# Mutational analysis of a minibinder against an Oscillibacter AAA family ATPase

The target was an AAA family ATPase from an uncultured Oscillibacter sp.

Target sequence: MIIWLNGAFGAGKTQTAYALQRRLPGSYVCAPEKAGYFLRANLPSGLRPSDFQDLPLWRALTADMLRFLAERHPGHIIVPMTLVNRAYYDEITGALSREHDVRHLILWASRETLRKRLASRLERRRSRWTAASGPLRRTSRSKSSPLTSWPSAKPPNGLRK

Starting binder sequence: MTEFEKVLELLRKAKTKDELVDIIFDNQQVLKQRSPDSDRSDIYYEFILAVLEEVNPEAYKEL

The predicted pose of the binder on its target:
Amino acid sequence: MIIWLNGAFGAGKTQTAYALQRRLPGSYVCAPEKAGYFLRANLPSGLRPSDFQDLPLWRALTADMLRFLAERHPGHIIVPMTLVNRAYYDEITGALSREHDVRHLILWASRETLRKRLASRLERRRSRWTAASGPLRRTSRSKSSPLTSWPSAKPPNGLRK
Amino acid sequence: MTEFEKVLELLRKAKTKDELVDIIFDNQQVLKQRSPDSDRSDIYYEFILAVLEEVNPEAYKEL
């Protein structure tokens, strides 16, 4: 059986997926989000939409991975993935549901609850961050700004040039 | 101006902790896509904290 855990960012999908795996012996957690990050790392920038869910390639890859697991894995397959686009969800699961039992579970939390969780996570992490000196803080002498060292804000950093 | 750069400007102008949290919450997709490994939540939150300390150290101290 395939169990798709849907829900907003911070709703607890990953935590719930591993809790289910502990309660369902032989089950496997498959995270299609990882396939998205793989595709982003291996496509030219002009072929990367802002959301990898918009890539037909990601939707096809996700469907194929889940089909492969459903055909060969004897236990349940737990799929923690935020996918609010119904057409994309139906595209991925349409062929799967003809041959396999697909259950769609939605983890719900209010905007206020999700926002409070984010705030709490940042507060707790800041306490550990100052004590442990995260990898980004420990990079070189003041010239390694997270704003210039990251691929998103500017072309690759010039620190090595 | 990129969507990330627009988020940075919003973070720079924020005056309170609540404003920072709202901006981050409303722009998580943009921020996650700029993190070096958004699949790992510890890396994502450390990235966010590094950004906040750089662009708005006063409000960062209030977290």

All structures and binding outcomes described here were computed, not measured.

## F4Y/R34G/I48G

According to the prediction, F4Y/R34G/I48G made the binder far worse at holding the target than the baseline, the best design so far (here the starting sequence). Binder F4 and I48 had rested against target L147 and L122, respectively, while binder R34 grazed W150 and S152. The mutant could not be placed reliably. Its glycines may have removed packing and weakened two helices, but their effects were not separated from that of F4Y.

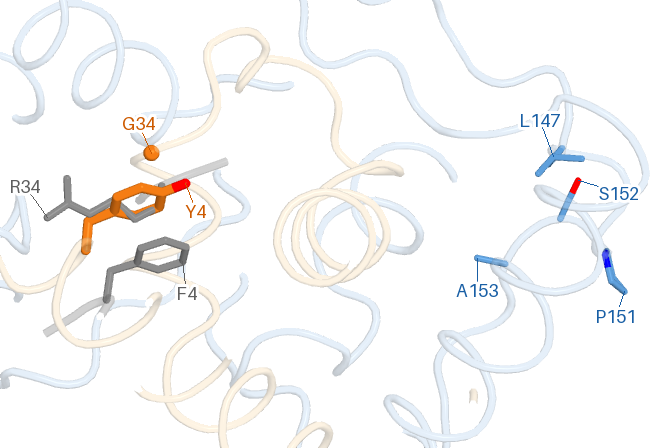
R34G and F4Y near target L147 and S152, with old side chains in gray, new ones in orange and target residues in blue. Each close-up shows one of several predicted models, with close polar atoms joined by dashes; the discussion ignores those that don't recur across predictions.

## F25Y/S38Y/F47L

The predicted effect of F25Y/S38Y/F47L on binding was a large reduction, with no dependable binding mode. In the baseline, binder F25 lay against target R111, L114, R115 and L118, S38 hydrogen-bonded to target Y37, and F47 touched target W150. A buried hydroxyl, a crowded loop or the loss of an aromatic contact could each have contributed.

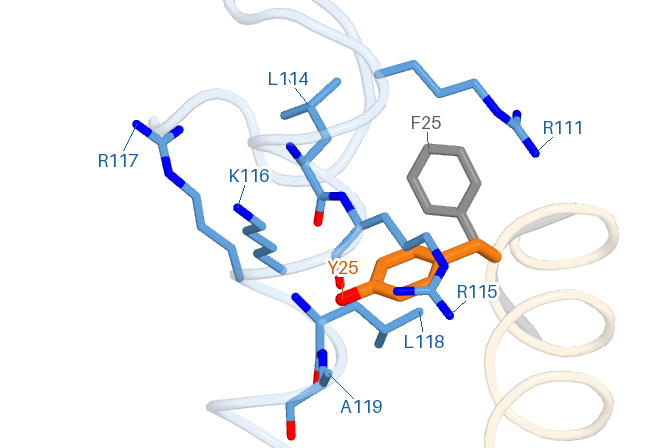
F25Y overlaid on the baseline pose, with target R111, L114, R115 and L118.

## I24W/K32F/F47I/L63A

The modelled grip of the I24W/K32F/F47I/L63A mutant loosened greatly, and its position became uncertain. The original binder residues had touched target L118, F9, W150 and R126, respectively. Tryptophan may have been too bulky beside L118, although all four contact positions changed shape at once.

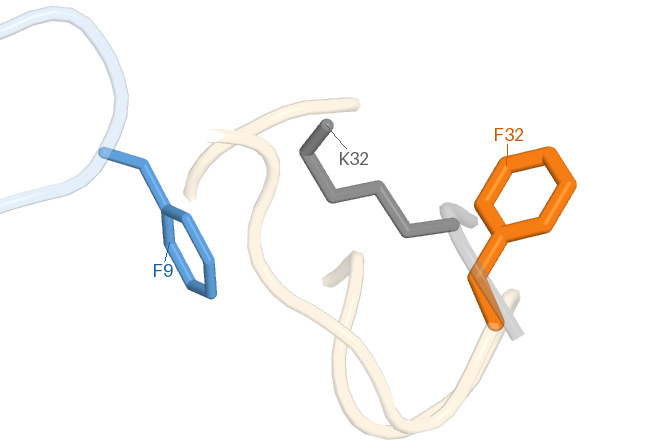
K32F overlaid on the baseline pose, with target F9.

## K32R

With K32R, the complex was predicted to be more stable. Both lysine and arginine at this position in the binder's second helix lay against target F9, so the gain involved no new partner. The flat guanidinium group of arginine may have suited the aromatic ring better. This mutant became the baseline.

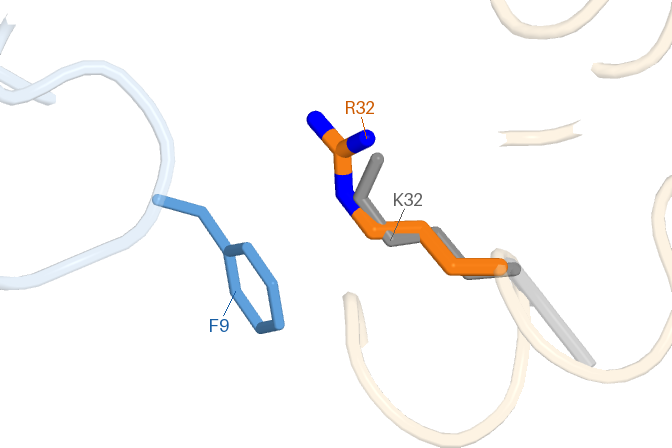
K32R beside target F9.

## I24L/F25Q/R32S/E46M

Once I24L/F25Q/R32S/E46M was introduced, the computed interaction was severely undermined, leaving no credible arrangement of the complex. Binder I24 and F25 had shared target L118, R32 had covered target F9, and E46 had touched target W129. Glutamine and serine offer much less surface than the residues they replaced, a plausible but unisolated cause.

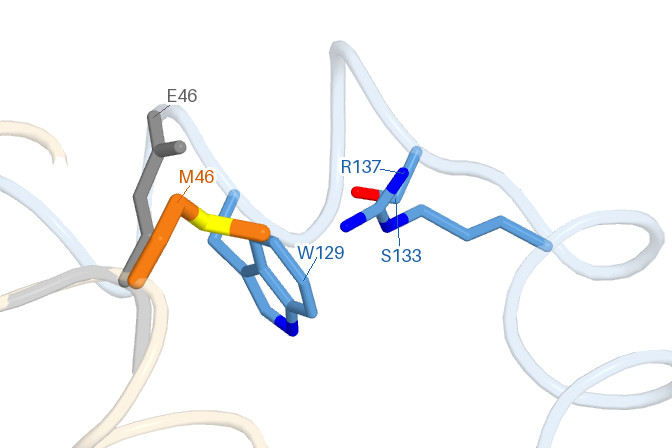
E46M overlaid on the baseline pose, with target W129, S133 and R137.

## Y45F

Y45F was predicted to hurt binding badly, and the mutant could not be positioned with confidence. Y45, in the binder's third helix, had nestled against target L118, R121 and L122. Only its hydroxyl was removed, suggesting that this group mattered. It had hydrogen-bonded to R121 in the starting design, but that bond was not evident in the current baseline, so the explanation remained tentative.

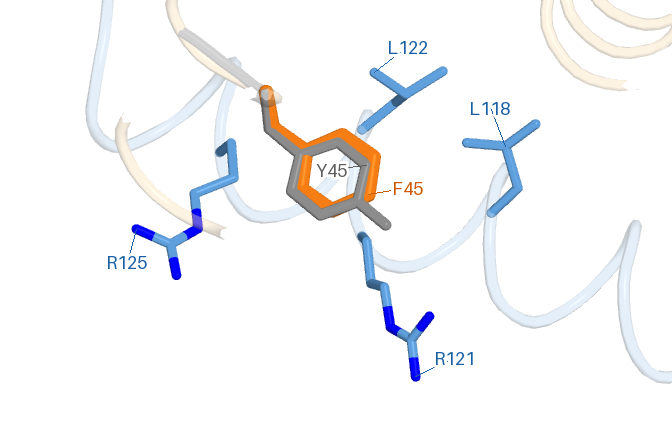
Y45F overlaid on the baseline pose, with target L118, R121, L122 and R125.

## Q28W/S38L/V51L/L63Y

In the prediction, Q28W/S38L/V51L/L63Y left the binder much less able to hold the target, with no reliable placement. Binder Q28 had touched target F9, S38 had hydrogen-bonded to Y37, V51 had brushed L147, and L63 had leaned on R126. Every replacement was larger, and leucine could not reproduce the serine's side-chain hydrogen bonding, so crowding and lost polarity were both possible causes.

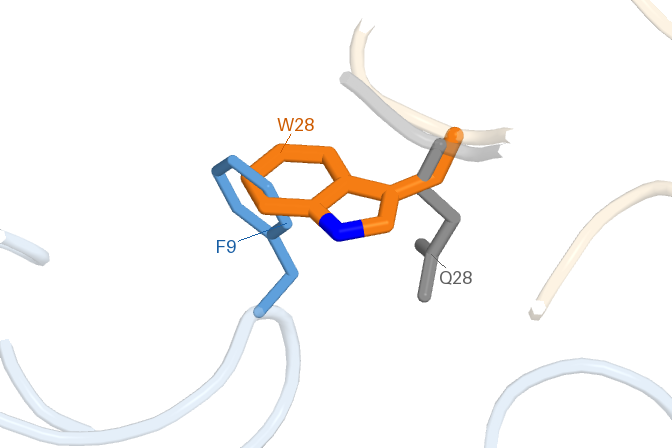
Q28W overlaid on the baseline pose, with target F9.

## K17N

Judged against the baseline, K17N caused a large reduction in predicted binding and gave no trustworthy complex. Binder K17, in the second helix, had made only glancing contact with target E123, which hardly explained so large an effect. Asparagine may have lost a longer-range attraction or supported the helix less well.

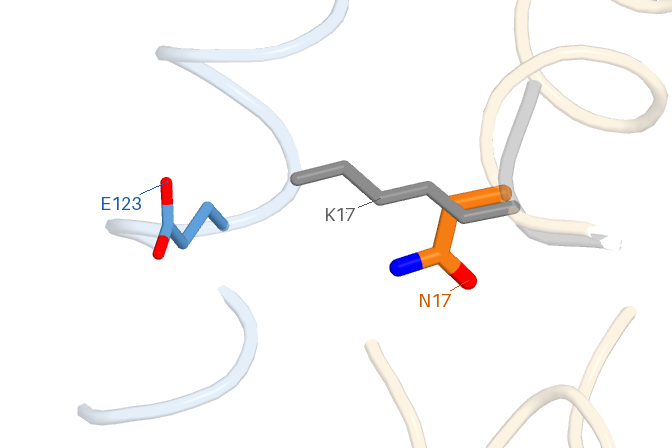
K17N overlaid on the baseline pose, with target E123.

## R40D

The predicted grip of the R40D mutant tightened, and it became the baseline. Neither residue at this binder loop position touched the target persistently. Elsewhere, binder R34 gained a hydrogen bond to the backbone of target L147, D37 met target Y37, and D42 met target R125. Binder S38 lost its bond to Y37, while a close approach between like charges, binder D39 and target E33, disappeared. The charge reversal may have suited the arginine-rich target surface and let the loop settle differently.

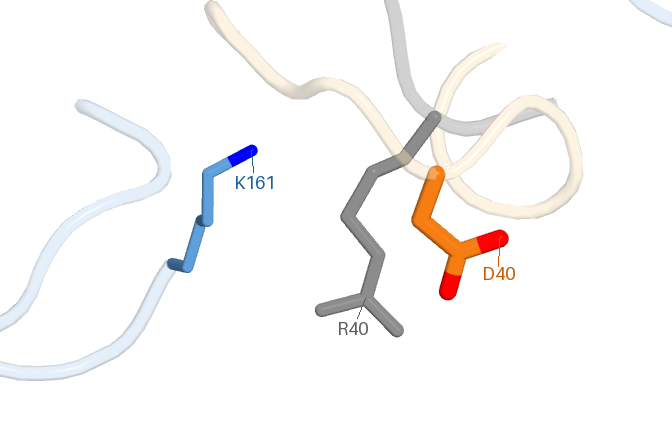
R40D shown with target K161.

## R34H/P36M/E46D

The complex carrying R34H/P36M/E46D was expected to be more stable. At binder position 34, a hydrogen bond to the target L147 backbone gave way to one with target R40, and position 36 moved from target W150 to Y37. Binder D46 kept the glutamate's salt bridge to R125 and its contact with W129. Binder E3 also reached target S50, while D37 ceased to rest against Y37. No single mutation could be credited, and all three were carried forward.

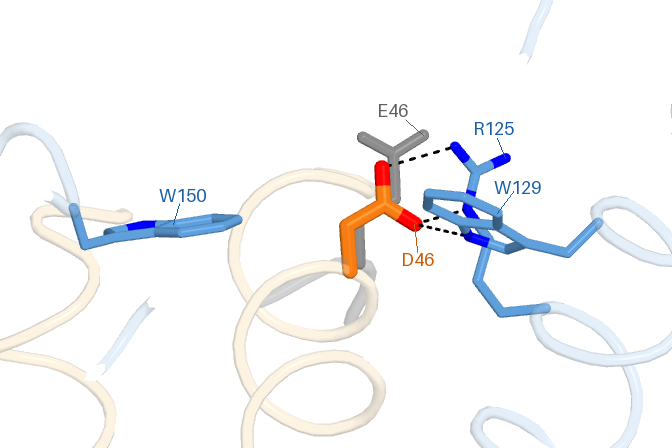
E46D beside target R125, W129 and W150.

## F47Y

After F47Y, the modelled interaction remained about as strong as in the baseline. Both rings, projecting from the binder's third helix, lay against target P146 and W150, and the added hydroxyl found no evident partner. The baseline was retained.

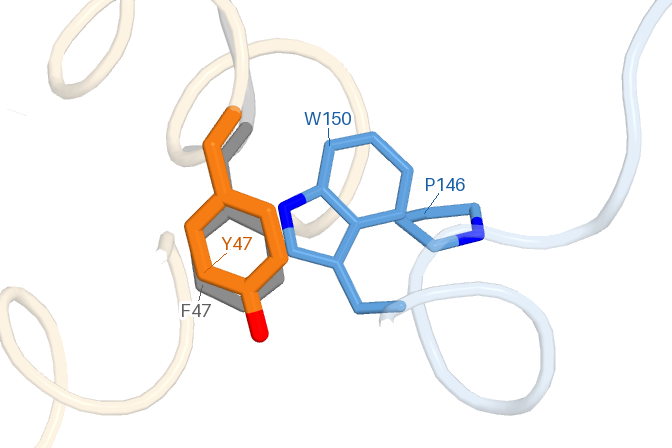
F47Y beside target P146 and W150.

## A50G

A50G made little difference to predicted binding. Removing the methyl group of binder A50 reduced its packing against target P146 to a faint touch, suggesting that this small contact contributed little. The mutation was not carried forward.

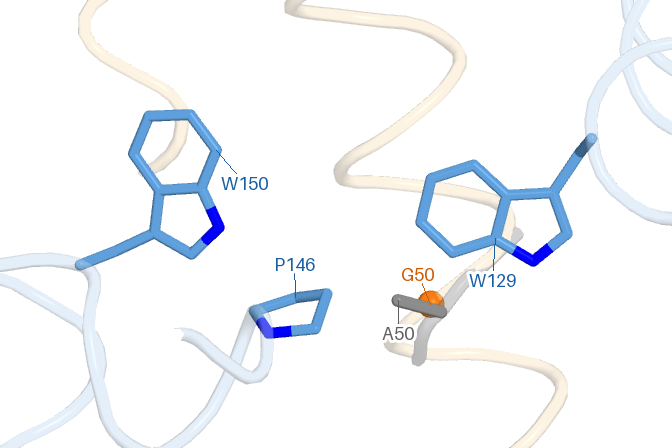
A50G near target W129, P146 and W150.

## E5I/F25V/D26T/D40L

By the prediction, E5I/F25V/D26T/D40L made the binder far worse at holding the target, with no well-defined binding mode. Binder F25 had covered the patch around target L114 and L118, and D26 had formed a salt bridge with R111. Binder D40 had only skimmed target G10, T14 and R121, and E5 had no lasting partner. Losing an aromatic ring and several acidic groups against a basic surface offered a likely, though collective, explanation.

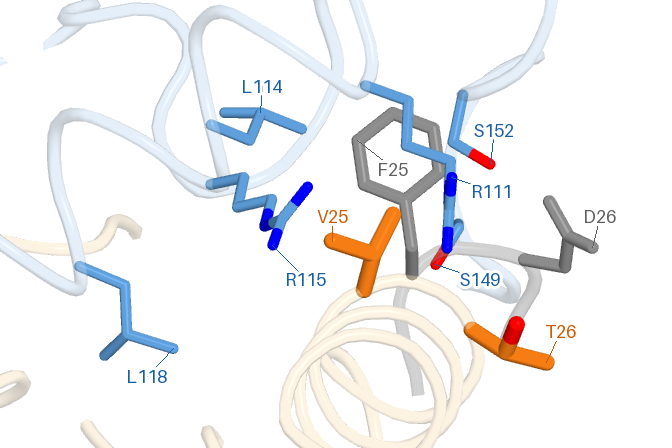
F25V and D26T beside target R111, L114, R115 and L118.

## E54L

The computed effect of E54L on binding was a large reduction. E54, in the binder's third helix, had hydrogen-bonded to target S145 and lain against L147, whereas leucine maintained neither contact. The binder shifted, and new contacts from its Y45 to target L118 and its L49 to L122 did not compensate. The glutamate therefore appeared to help hold the binder against this target loop.

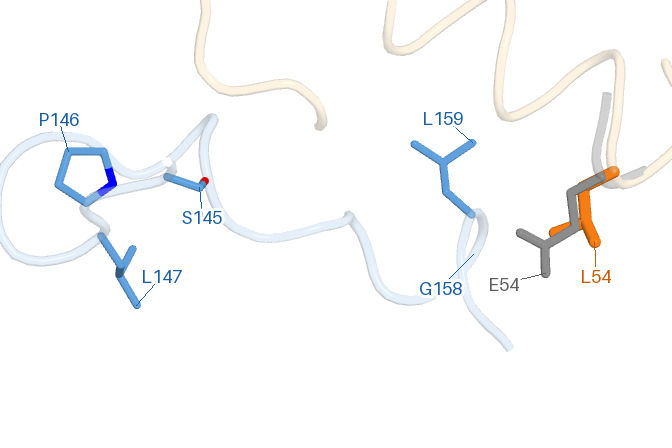
E54L beside target S145, P146 and L147.

## Q33T/D37A/S38D/F47Y

The Q33T/D37A/S38D/F47Y mutant was predicted to grip the target more tightly. Binder T33 gave up the glutamine's hydrogen bonds to target R40, D51 and F52 but fitted against S50, D51 and F52. Binder A37 retained a backbone hydrogen bond to target Y37, and D38 formed a salt bridge with K34 where serine had made only marginal contacts. Y47 stayed against P146 and W150.

Elsewhere, the backbones of binder E3 and F4 bonded to target S50, and D22 paired with R111. Because F47Y alone had been neutral, the gain probably involved the other mutations. All four entered the baseline.

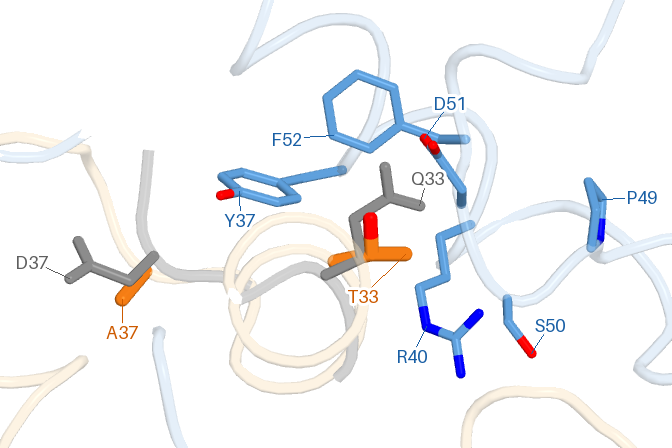
Q33T and D37A near target Y37, R40, S50, D51 and F52.

## L10R/Y45L/E62K

With L10R/Y45L/E62K, the complex was predicted to be less stable. Binder positions 10 and 62 had no persistent target partners before or after mutation. L45 kept the tyrosine's contacts with target R121, L122 and R125 but no longer reached L118. Bonds from binder D39 to target T14, D42 to R121 and K61 to R126 were also lost. Either the smaller side chain or the added positive charge could have been responsible.

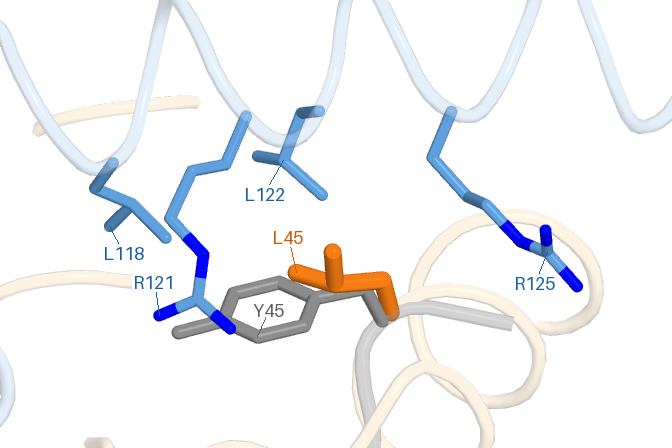
Y45L beside target L118, R121, L122 and R125.

## L11I/Y45L/Y60N

Once L11I/Y45L/Y60N was made, the predicted interaction weakened. Binder position 11 remained without a lasting target contact, and L45 again fell short of target L118. N60 preserved a backbone hydrogen bond to target R126 but lost the tyrosine's packing there. Binder D40 moved from target T14 to R121 and E53 reached W129, while the D42 salt bridge to R121 and the L49 contact with L122 disappeared. Y45L, shared with the preceding mutant, was a possible common cause.

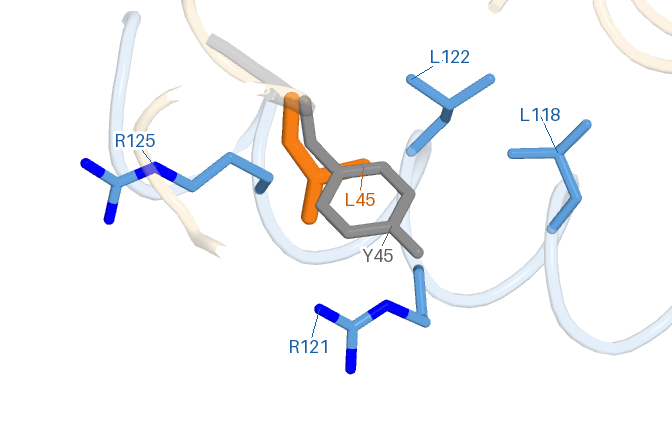
Y45L with target L118, R121, L122 and R125.

## D22S/Q28I/E54D

D22S/Q28I/E54D greatly impaired modelled binding. Binder S22 replaced salt bridges to target R111 and R115 with a hydrogen bond to R115, while I28 stayed against F9. D54 held neither target S145 nor L147. The binder shifted, gaining contacts from R32 to target E33 and from D39 to F9 and G10, but its first helix released target S50 and L147. Together with E54L, this suggested that position 54 needed both length and polarity, although the lost salt bridges may also have mattered.

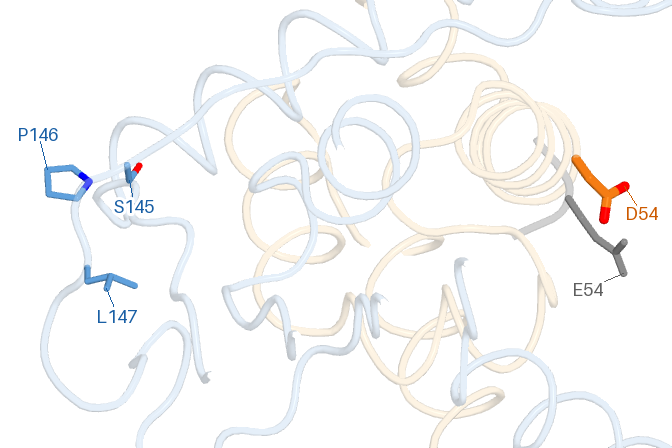
E54D beside target S145, P146 and L147.

## Y45L

According to the prediction, Y45L alone made the binder worse at holding the target. Leucine again touched target R121, L122 and R125 but missed L118, and the binder's loop lost bonds from D38 to target K34 and from D39 to T14 and E33. This mutation was thus sufficient for a loss, and probably contributed to both earlier combinations containing it. Since phenylalanine had also fared poorly, on an earlier baseline, hydrophobic bulk alone did not appear to replace tyrosine.

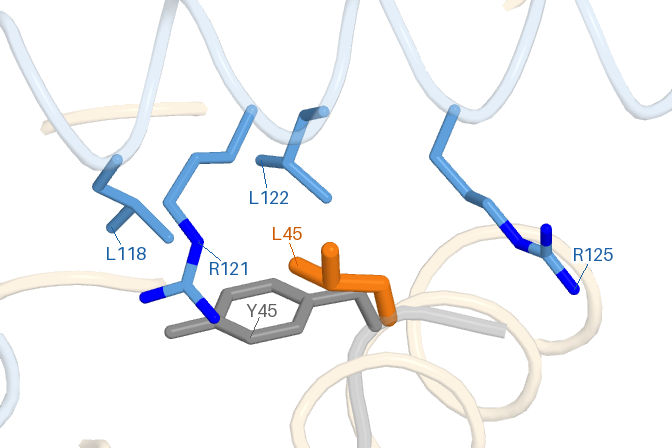
Y45L next to target L118, R121, L122 and R125.

## The final design and the preferences of the target

The best design carried K32R/Q33T/R34H/P36M/D37A/S38D/R40D/E46D/F47Y. It was predicted to bind far better than the starting design, with a confidently modelled interface.

Final binder sequence: MTEFEKVLELLRKAKTKDELVDIIFDNQQVLRTHSMADDDSDIYYDYILAVLEEVNPEAYKEL

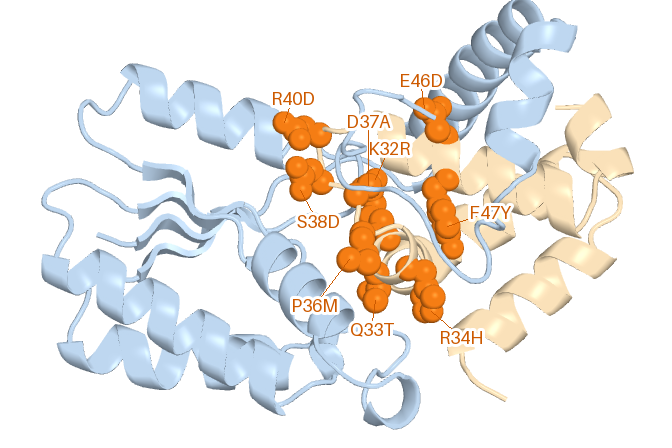
The whole final complex, with the target in pale blue, the binder in pale orange and the side chains that differ from the start as orange spheres.

The predictions favored a binder that covered the target's arginine-rich helix with nonpolar side chains bordered by acids. Binder I24, F25, Y45, I48 and L49 covered the surface around target L114, L118 and L122, while D18, D22, D26, D42 and D46 paired with R111, R115, R121 and R125. Single mutations supported tyrosine at binder position 45, glutamate at 54 against target S145 and L147, arginine at 32 against target F9, and aspartate at 40. Lysine at 17 was also preferred to asparagine, for unclear reasons.

Binder T33, H34, M36 and D38 engaged the region spanning target K34 to F52, but were favored only as parts of combinations. Position 47 accepted either phenylalanine or tyrosine against target P146 and W150, and position 50 tolerated glycine. The predictions argued most directly against replacing Y45, E54 or K17 with the residues tried. With less certainty, since these changes were never made alone, they also discouraged altering F25, shortening E54 or removing the acids that faced the target's arginines.